User: The target is the transcription antitermination protein NusB from Thiohalophilus.

Target sequence: MKSSSRSRARRLAMQGLYEWQLSGNTIDKIIGQYAVDQQMRNVDEAYFRELSNGVAEHSDELDQSITAYITRPYDEIDPVEKAVLRLGAFELKFKPEVPYRVIINEAVELAKTFGAEASHKFINGVMDKLAAELRGIEMQAHKSKKF

Starting minibinder: SKKMVIIVLLKFIGELNGLDEDAAEDTLKFLEKKAKEVEDYKEAAKLAKKALAVLKEYIKNKDSGDEELVEELKEKIKEGIKEAKKLVQKLEKQ

The predicted pose of the binder on its target:
């Protein structure tokens, strides 16, 4: 399966957000380091910057949405999983032109690639609930097509 | 530091998943150089060296028509990714 330039942007944003979550560095500094690196090859750089800045700017709001649908304390969530959830929540909330099924699939794929063995099941469950909250009209329209 | 080792490992995992031989080789060179100076990098460098060797063999054979070998090499790449992820999780708990 070929990875799109937007899929690669999501991967780099997840990596940058992981670093941001664990360091004292600003997101601007992290983006700057990534922007001059060879890993930007075949990456939608504008989308990478939008995702990274957007999550950092809205992190409190995104975390509030995420914590409604988890049963573990947020500080016990694996840092990779946390970065994936923040990224997915941002796209669900602020990128209405991206279909919710694409956002969920991309989040699950990141969890499969970078997360622990069970991470993708956890991510899928939380993302389904986030989508129901944030994309309810779109989800109802999709269900109506099935019938 | 251990956080920096984790960041480099995540980069390497992405490069293996994308089958990017050149990028993975550059990351291995970085890990090997750092492993000479910082003990924390030695396990990562060892894992990366093993995984890159498998990736190179896959790239060499992917168009050979030997479907059984190609599938075997793909599975070994996935196992290398799994081993790298285990090291990330180990380091996160230290």
């Amino acid at each position: 399966m070929k990875s799109s330039s937007r899929s690669r942007a999501r991967r780099l944003a997840m990596q940058g957000l992981y670093e941001w979550q664990l360091s004292g560095n600003t997101i601007d500094k992290i983006i700057g380091q990534y922007a001059v690196d060879q890993q930007m090859r075949n990456v939608d750089e504008a989308y990478f910057r939008e995702l990274s800045n957007g999550v950092a700017e809205h992190s409190d709001e995104l975390d509030q949405s995420i914590t409604a649908y988890i049963t573990r304390p947020y500080d016990e969530i694996d840092p990779v999983e946390k970065a994936v959830l923040r990224l997915g929540a941002f796209e669900l909330k602020f990128k209405p032109e991206v279909p919710y099924r694409v956002i969920i699939n991309e989040a699950v794929e990141l969890a499969k690639t970078f997360g622990a063995e069970a991470s993708h099941k956890f991510i899928n469950g939380v993302m389904d609930k986030l989508a129901a909250e944030l994309r309810g009209i779109e989800m109802q329209a999709h269900k109506s097509k099935k019938f | 530091s251990k956080k920096m080792v984790i960041i480099v490992l995540l980069k390497f995992i992405g490069e293996l998943n994308g089958l990017d031989e050149d990028a993975a080789e550059d990351t291995l060179k970085f890990l090997e150089k750092k492993a000479k100076e910082v003990e924390d990098y030695k396990e990562a460098a060892k894992l990366a060296k093993k995984a890159l060797a498998v990736l190179k063999e896959y790239i060499k054979n992917k168009d050979s028509g030997d479907e059984e070998l190609v599938e075997e090499l793909k599975e070994k790449i996935k196992e290398g990714i799994k081993e790298a992820k285990k090291l990330v999780q180990k380091l996160e708990k230290q």

All structures and binding outcomes here are predicted from modelled complexes, not measured.

What do I7L, K11R and E92K do to the binder?

Model: This mutant is expected to be a far weaker binder. In the starting design, Ile7 rests against the target's Tyr18 and Glu19, Lys11 forms a salt bridge with target Asp37, and Glu92 hydrogen-bonds to target Tyr18. The mutant cannot be placed reliably, so its contacts cannot show which substitution matters.

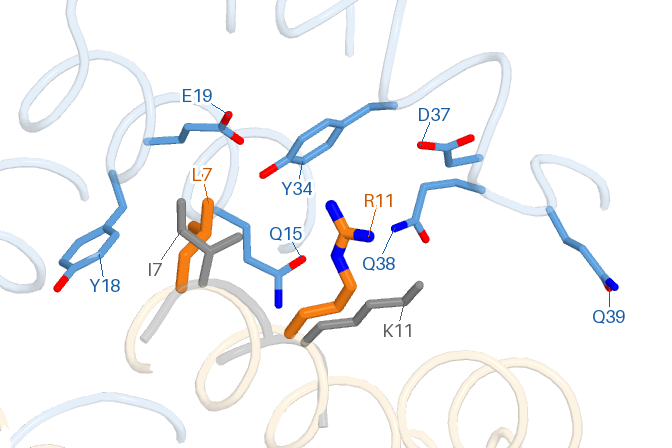
I7L and K11R near target Tyr18, Glu19 and Asp37, with old side chains gray, new ones orange and target residues blue. Here and below, any dashes link polar atoms that lie close in one sampled model; the text goes by what most predictions agree on, which may be fewer bonds.

User: What about L10H, K11M and E92Q?

Model: They are computed to be strongly unfavorable. Histidine brings polarity where Leu10 meets target Tyr18 and Val80, and methionine lacks the charge that pairs with target Asp37. Either could matter, but no dependable binding geometry emerges.

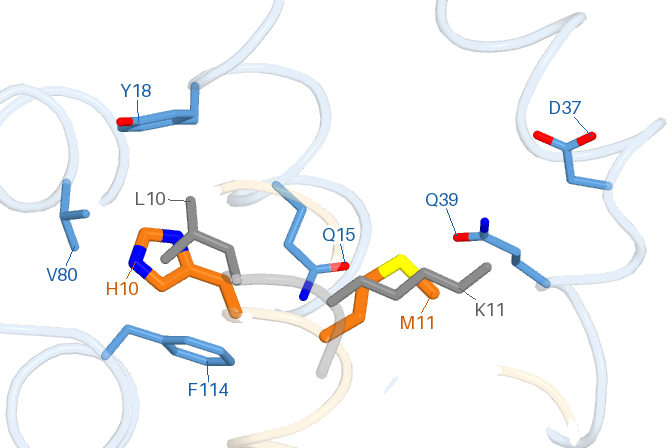
L10H and K11M beside target Tyr18, Asp37 and Val80.

User: And G18E alone?

Model: It outperforms the starting design in silico and becomes the parent for further substitutions. Gly18, in the binder's first helix, has no lasting contact. Glutamate reaches target Ser3, hydrogen-bonding to its side chain and backbone, and forms a salt bridge with target Arg8. An acid probably suits this arginine-rich stretch.

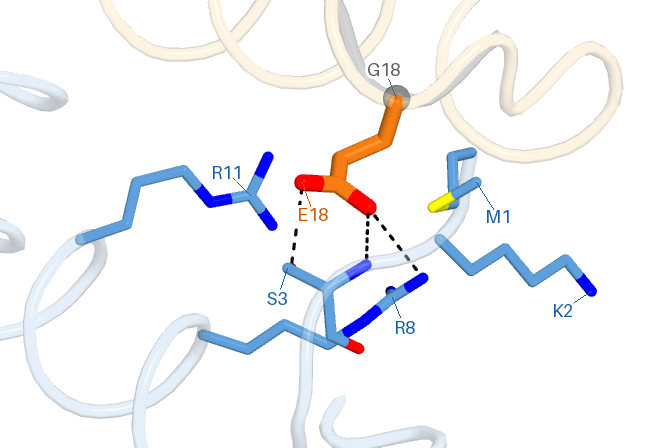
G18E with target Ser3, Arg8 and Arg11.

User: What happens on adding I6Y, K82E and Q89R?

Model: The modelled interaction gets much stronger, and all three carry forward. Ile6 lies against target Tyr18, while the larger tyrosine also reaches Leu22. In the fourth helix, position 82 still has no steady contact, and Arg89 meets target Ala116 as glutamine does. Elsewhere, binder Leu10 gains target Gln15, while binder Lys3 loses target Leu22. No single substitution can take the credit.

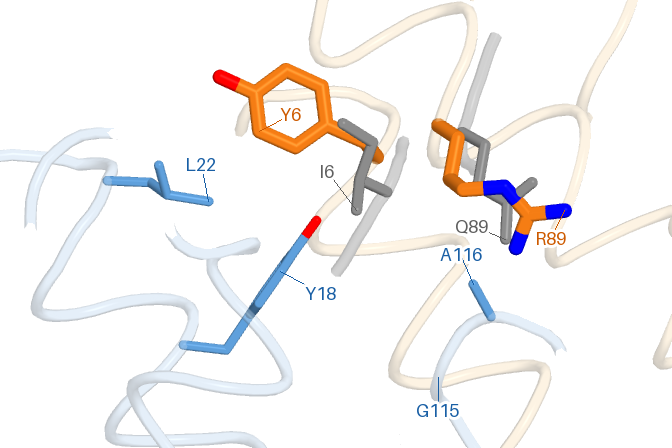
I6Y and Q89R with target Tyr18, Leu22 and Ala116.

User: How do L10E, K11R and E18A fare?

Model: They are expected to hurt badly. Glutamate puts a charge where Leu10 nestles against target Gln15, Tyr18 and Phe114, and alanine cannot keep Glu18's salt bridges to target Arg8 and Arg11. Both are plausible costs, although the mutant has no trustworthy placement.

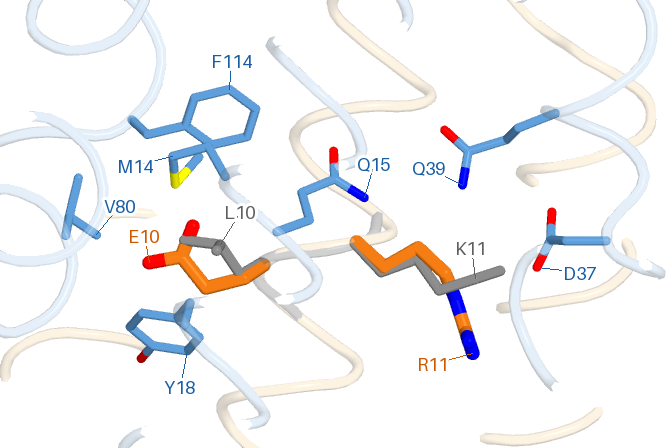
K11R and L10E, overlaid on the parent's pose, near target Tyr18, Asp37 and Phe114.

User: What about Y6M, E18Y and A23E?

Model: Predicted binding is about unchanged, so the parent stays. Met6 only grazes target Tyr18 and Leu22, and the new tyrosine leans on target Arg11 without Glu18's salt bridges. However, binder Glu23 pairs with target Arg41, and binder Asp20 moves from Arg41 to target Arg8 and Arg11, perhaps compensating.

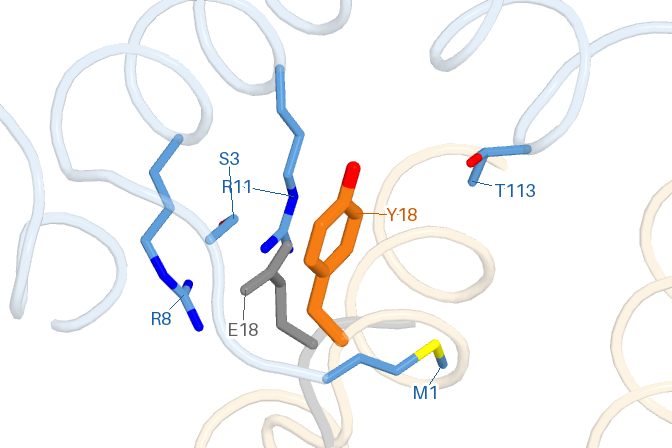
E18Y near target Ser3, Arg8 and Arg11.

User: What does K11F do?

Model: It underperforms the parent in silico. Phenylalanine contacts target Leu12, Gln15, Tyr34 and Gln39, but gives up the salt bridge to Asp37. The added packing apparently does not repay the lost charge pair.

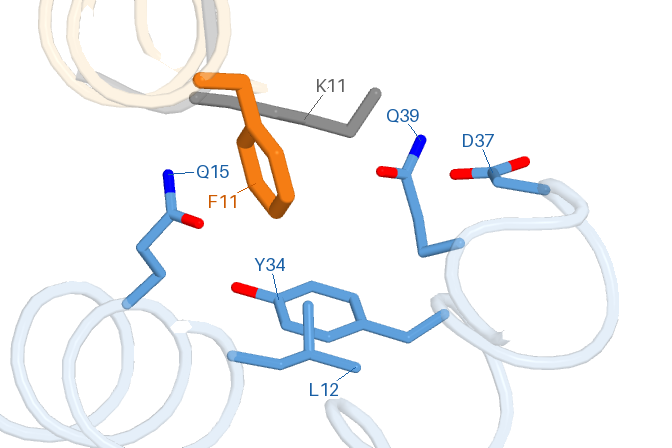
K11F among target Leu12, Gln15, Tyr34 and Asp37.

User: And K11I with D26H and I81L?

Model: The modelled interaction gets much weaker. Ile11 only skims the target and cannot pair with its Asp37, His26 drops aspartate's hydrogen bond to target Gln38, and Leu81 loses a faint touch on target Thr113. The lost polar contacts may explain this, but their effects cannot be separated.

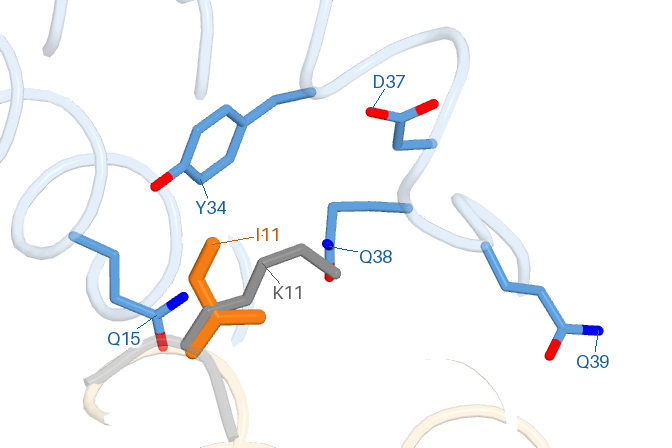
K11I near target Gln15, Tyr34 and Asp37.

User: How about M4K, Y6A and D20E?

Model: The combination is computed to be favorable and becomes the new parent. In a binder loop, Glu20 pairs with target Arg8, whereas Asp20 pairs with Arg41. Lys4 loses methionine's marginal contact with target Leu22, and Ala6 merely brushes target Tyr18, but binder Ile7 now covers Leu22. A large side chain at position 6 seems dispensable here, though the source of the gain is unresolved.

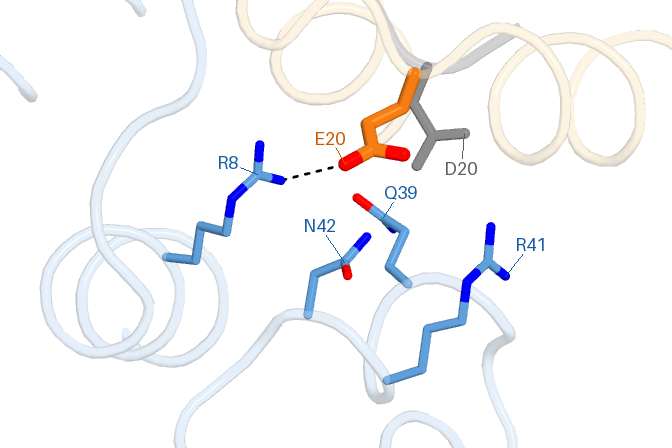
D20E with target Arg8 and Arg41.

User: What comes of L10W, I13S and E92R?

Model: A far weaker binder is expected, with no reliable bound arrangement. Tryptophan may crowd Leu10's site among target Met14, Gln15, Tyr18 and Phe114. Serine offers less nonpolar surface than Ile13 for that phenylalanine, and Arg92 reverses a charge beside target Tyr18 and Pro79. Any of these could contribute.

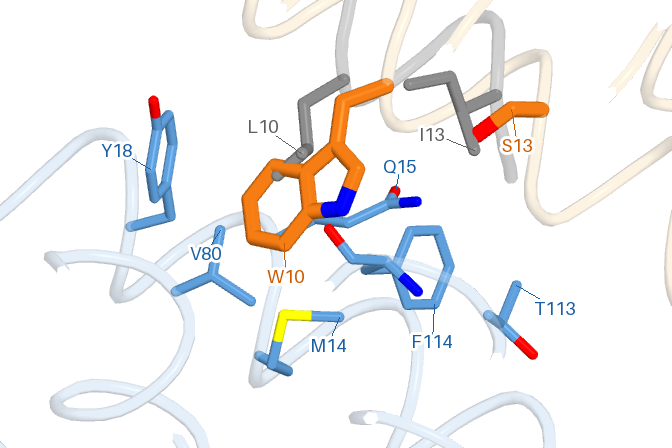
L10W and I13S near target Met14, Tyr18 and Phe114.

User: And L10H by itself?

Model: It is expected to hurt. Histidine touches the same target residues as leucine: Met14, Gln15, Tyr18 and Phe114. The contacts alone therefore do not explain the result, but a polar ring probably suits this largely hydrophobic patch less well.

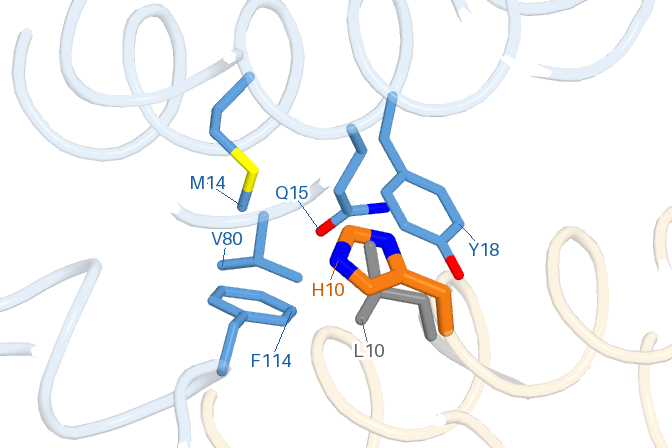
L10H against target Met14, Gln15, Tyr18 and Phe114.

User: What does E15H change?

Model: It is computed to be roughly neutral and is not kept. Binder Glu15 hydrogen-bonds to target Gln39 but sits near the like-charged Asp37. Histidine, just brushing target Gln38, sheds both the bond and the repulsion, which may cancel. Binder Lys11 also switches its salt bridge from target Asp37 to Glu19.

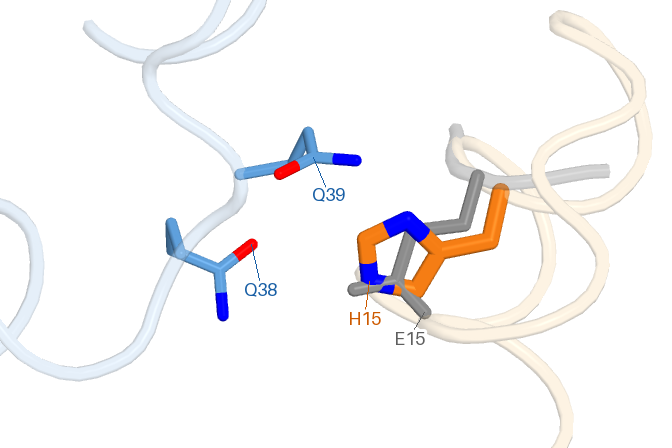
E15H beside target Gln38 and Gln39.

User: What about A6Y, I7H and E92L?

Model: This mutant greatly underperforms in silico, and its position on the target is uncertain. Tyr6 is tolerated in an earlier parent, so suspicion falls on the others. Histidine may disturb Ile7's fit against target Tyr18, Glu19 and Leu22, and leucine cannot supply Glu92's hydrogen bond to that tyrosine.

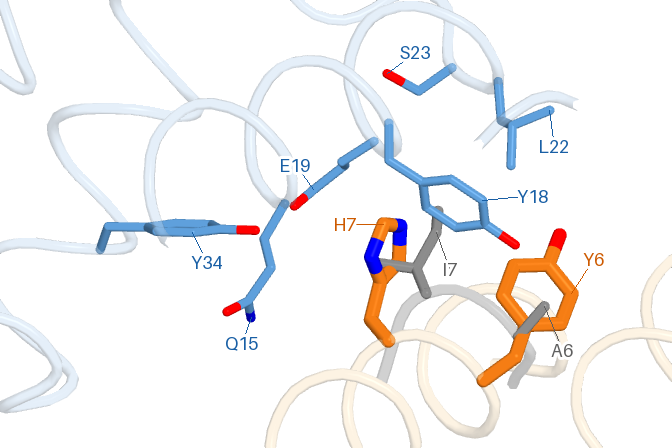
I7H and A6Y near target Tyr18, Glu19 and Leu22.

User: How does D26N fare?

Model: The modelled interaction holds about level, and the parent stays. Asparagine, in the second helix, loses Asp26's hydrogen bond to target Gln38, while binder Asp22 and Ala23 release target Gln38 and Gln39. These contacts seem to contribute little.

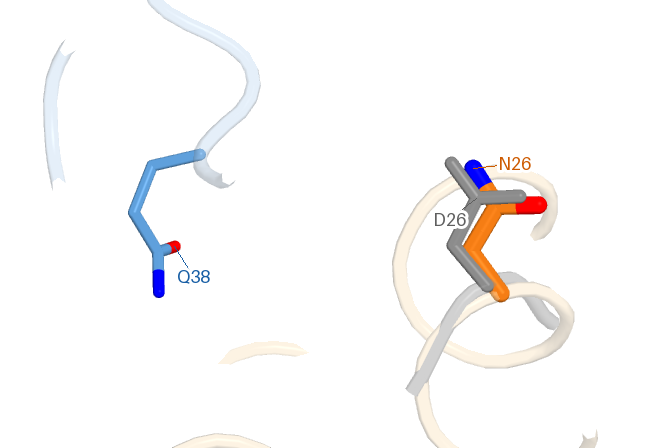
D26N beside target Gln38.

User: And K11Y?

Model: That substitution is computed to be highly unfavorable. Tyrosine lies against target Tyr34 but forfeits the salt bridge to Asp37, and second-helix contacts with target Gln38 and Gln39 lapse. As with phenylalanine, a ring seems a poor replacement for the charge, though the contacts do not clearly explain why tyrosine costs more.

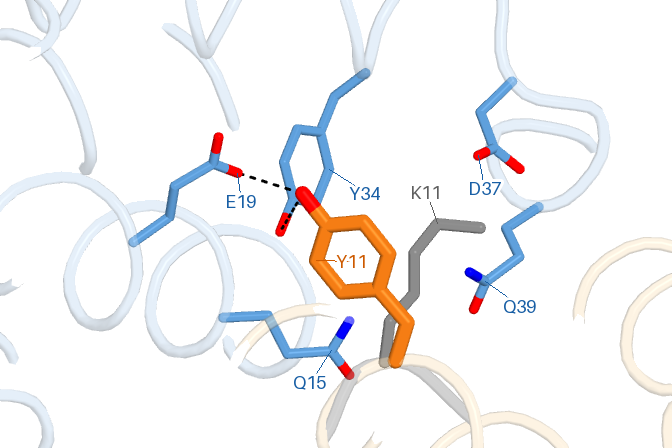
K11Y with target Tyr34 and Asp37.

User: What do K3L, I7Q and D22Y do?

Model: Together they are expected to hurt a great deal. Leu3 settles onto target Leu22, but Gln7 loses that residue while keeping target Tyr18 and Glu19. Tyr22 gives up a backbone hydrogen bond to target Gln38, and binder Leu10 and Glu18 also lose some packing. Polarity at position 7 is a plausible cause, but it is not isolated.

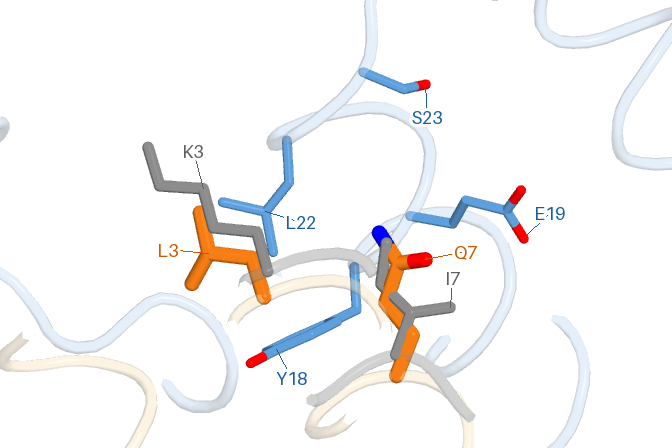
I7Q and K3L near target Tyr18, Glu19 and Leu22.

User: What about K11T?

Model: This mutant is expected to be a weaker binder. Short, uncharged threonine only grazes target Gln15 and leaves Asp37 without its lysine partner, again suggesting that the salt bridge matters. Binder Glu92 also ends up near the like-charged target Asp78.

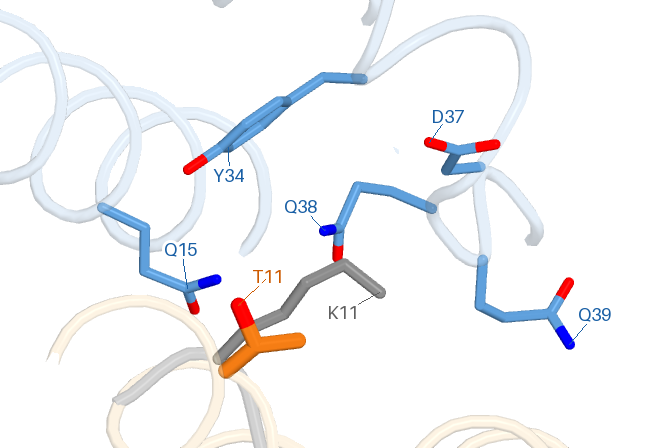
K11T near target Gln15 and Asp37.

User: Which design comes out best overall?

Model: The current parent, which is expected to be a far stronger binder than the starting design. Relative to that sequence, it carries M4K, I6A (by way of tyrosine), G18E, D20E, K82E and Q89R.

Final sequence: SKKKVAIVLLKFIGELNELEEDAAEDTLKFLEKKAKEVEDYKEAAKLAKKALAVLKEYIKNKDSGDEELVEELKEKIKEGIEEAKKLVRKLEKQ

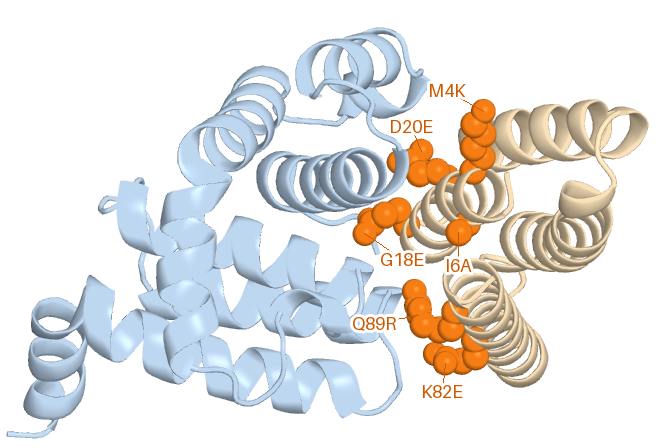
The whole final complex, with the target pale blue, the binder pale orange and side chains that differ from the start as orange spheres.

User: So what does this target want from a binder?

Model: The predictions favor a first helix that combines aliphatic packing with well-placed charges. Binder Ile7 covers target Tyr18, Glu19 and Leu22, Leu10 fits among target Met14, Gln15, Tyr18 and Phe114, and Ile13 adds to the cover on that phenylalanine. Of these three, only Leu10 is supported by a lone substitution.

They also favor lysine at binder position 11, within reach of target Asp37, and acids facing target Arg8. Glu18 improves predicted binding by itself, while Glu20 arrives as part of a favorable group. On the fourth helix, Lys85 and Arg89 hydrogen-bond to the target backbone around Phe114, and Glu92 to target Tyr18, although their individual worth is untested. Binder positions 6, 15 and 26 appear more forgiving.

The predictions argue against aromatic or other uncharged side chains at position 11 and against histidine at 10. More tentatively, since the evidence comes from combined substitutions, they disfavor charge or bulk at 10, polar residues at 7 and 13, and replacing Glu92.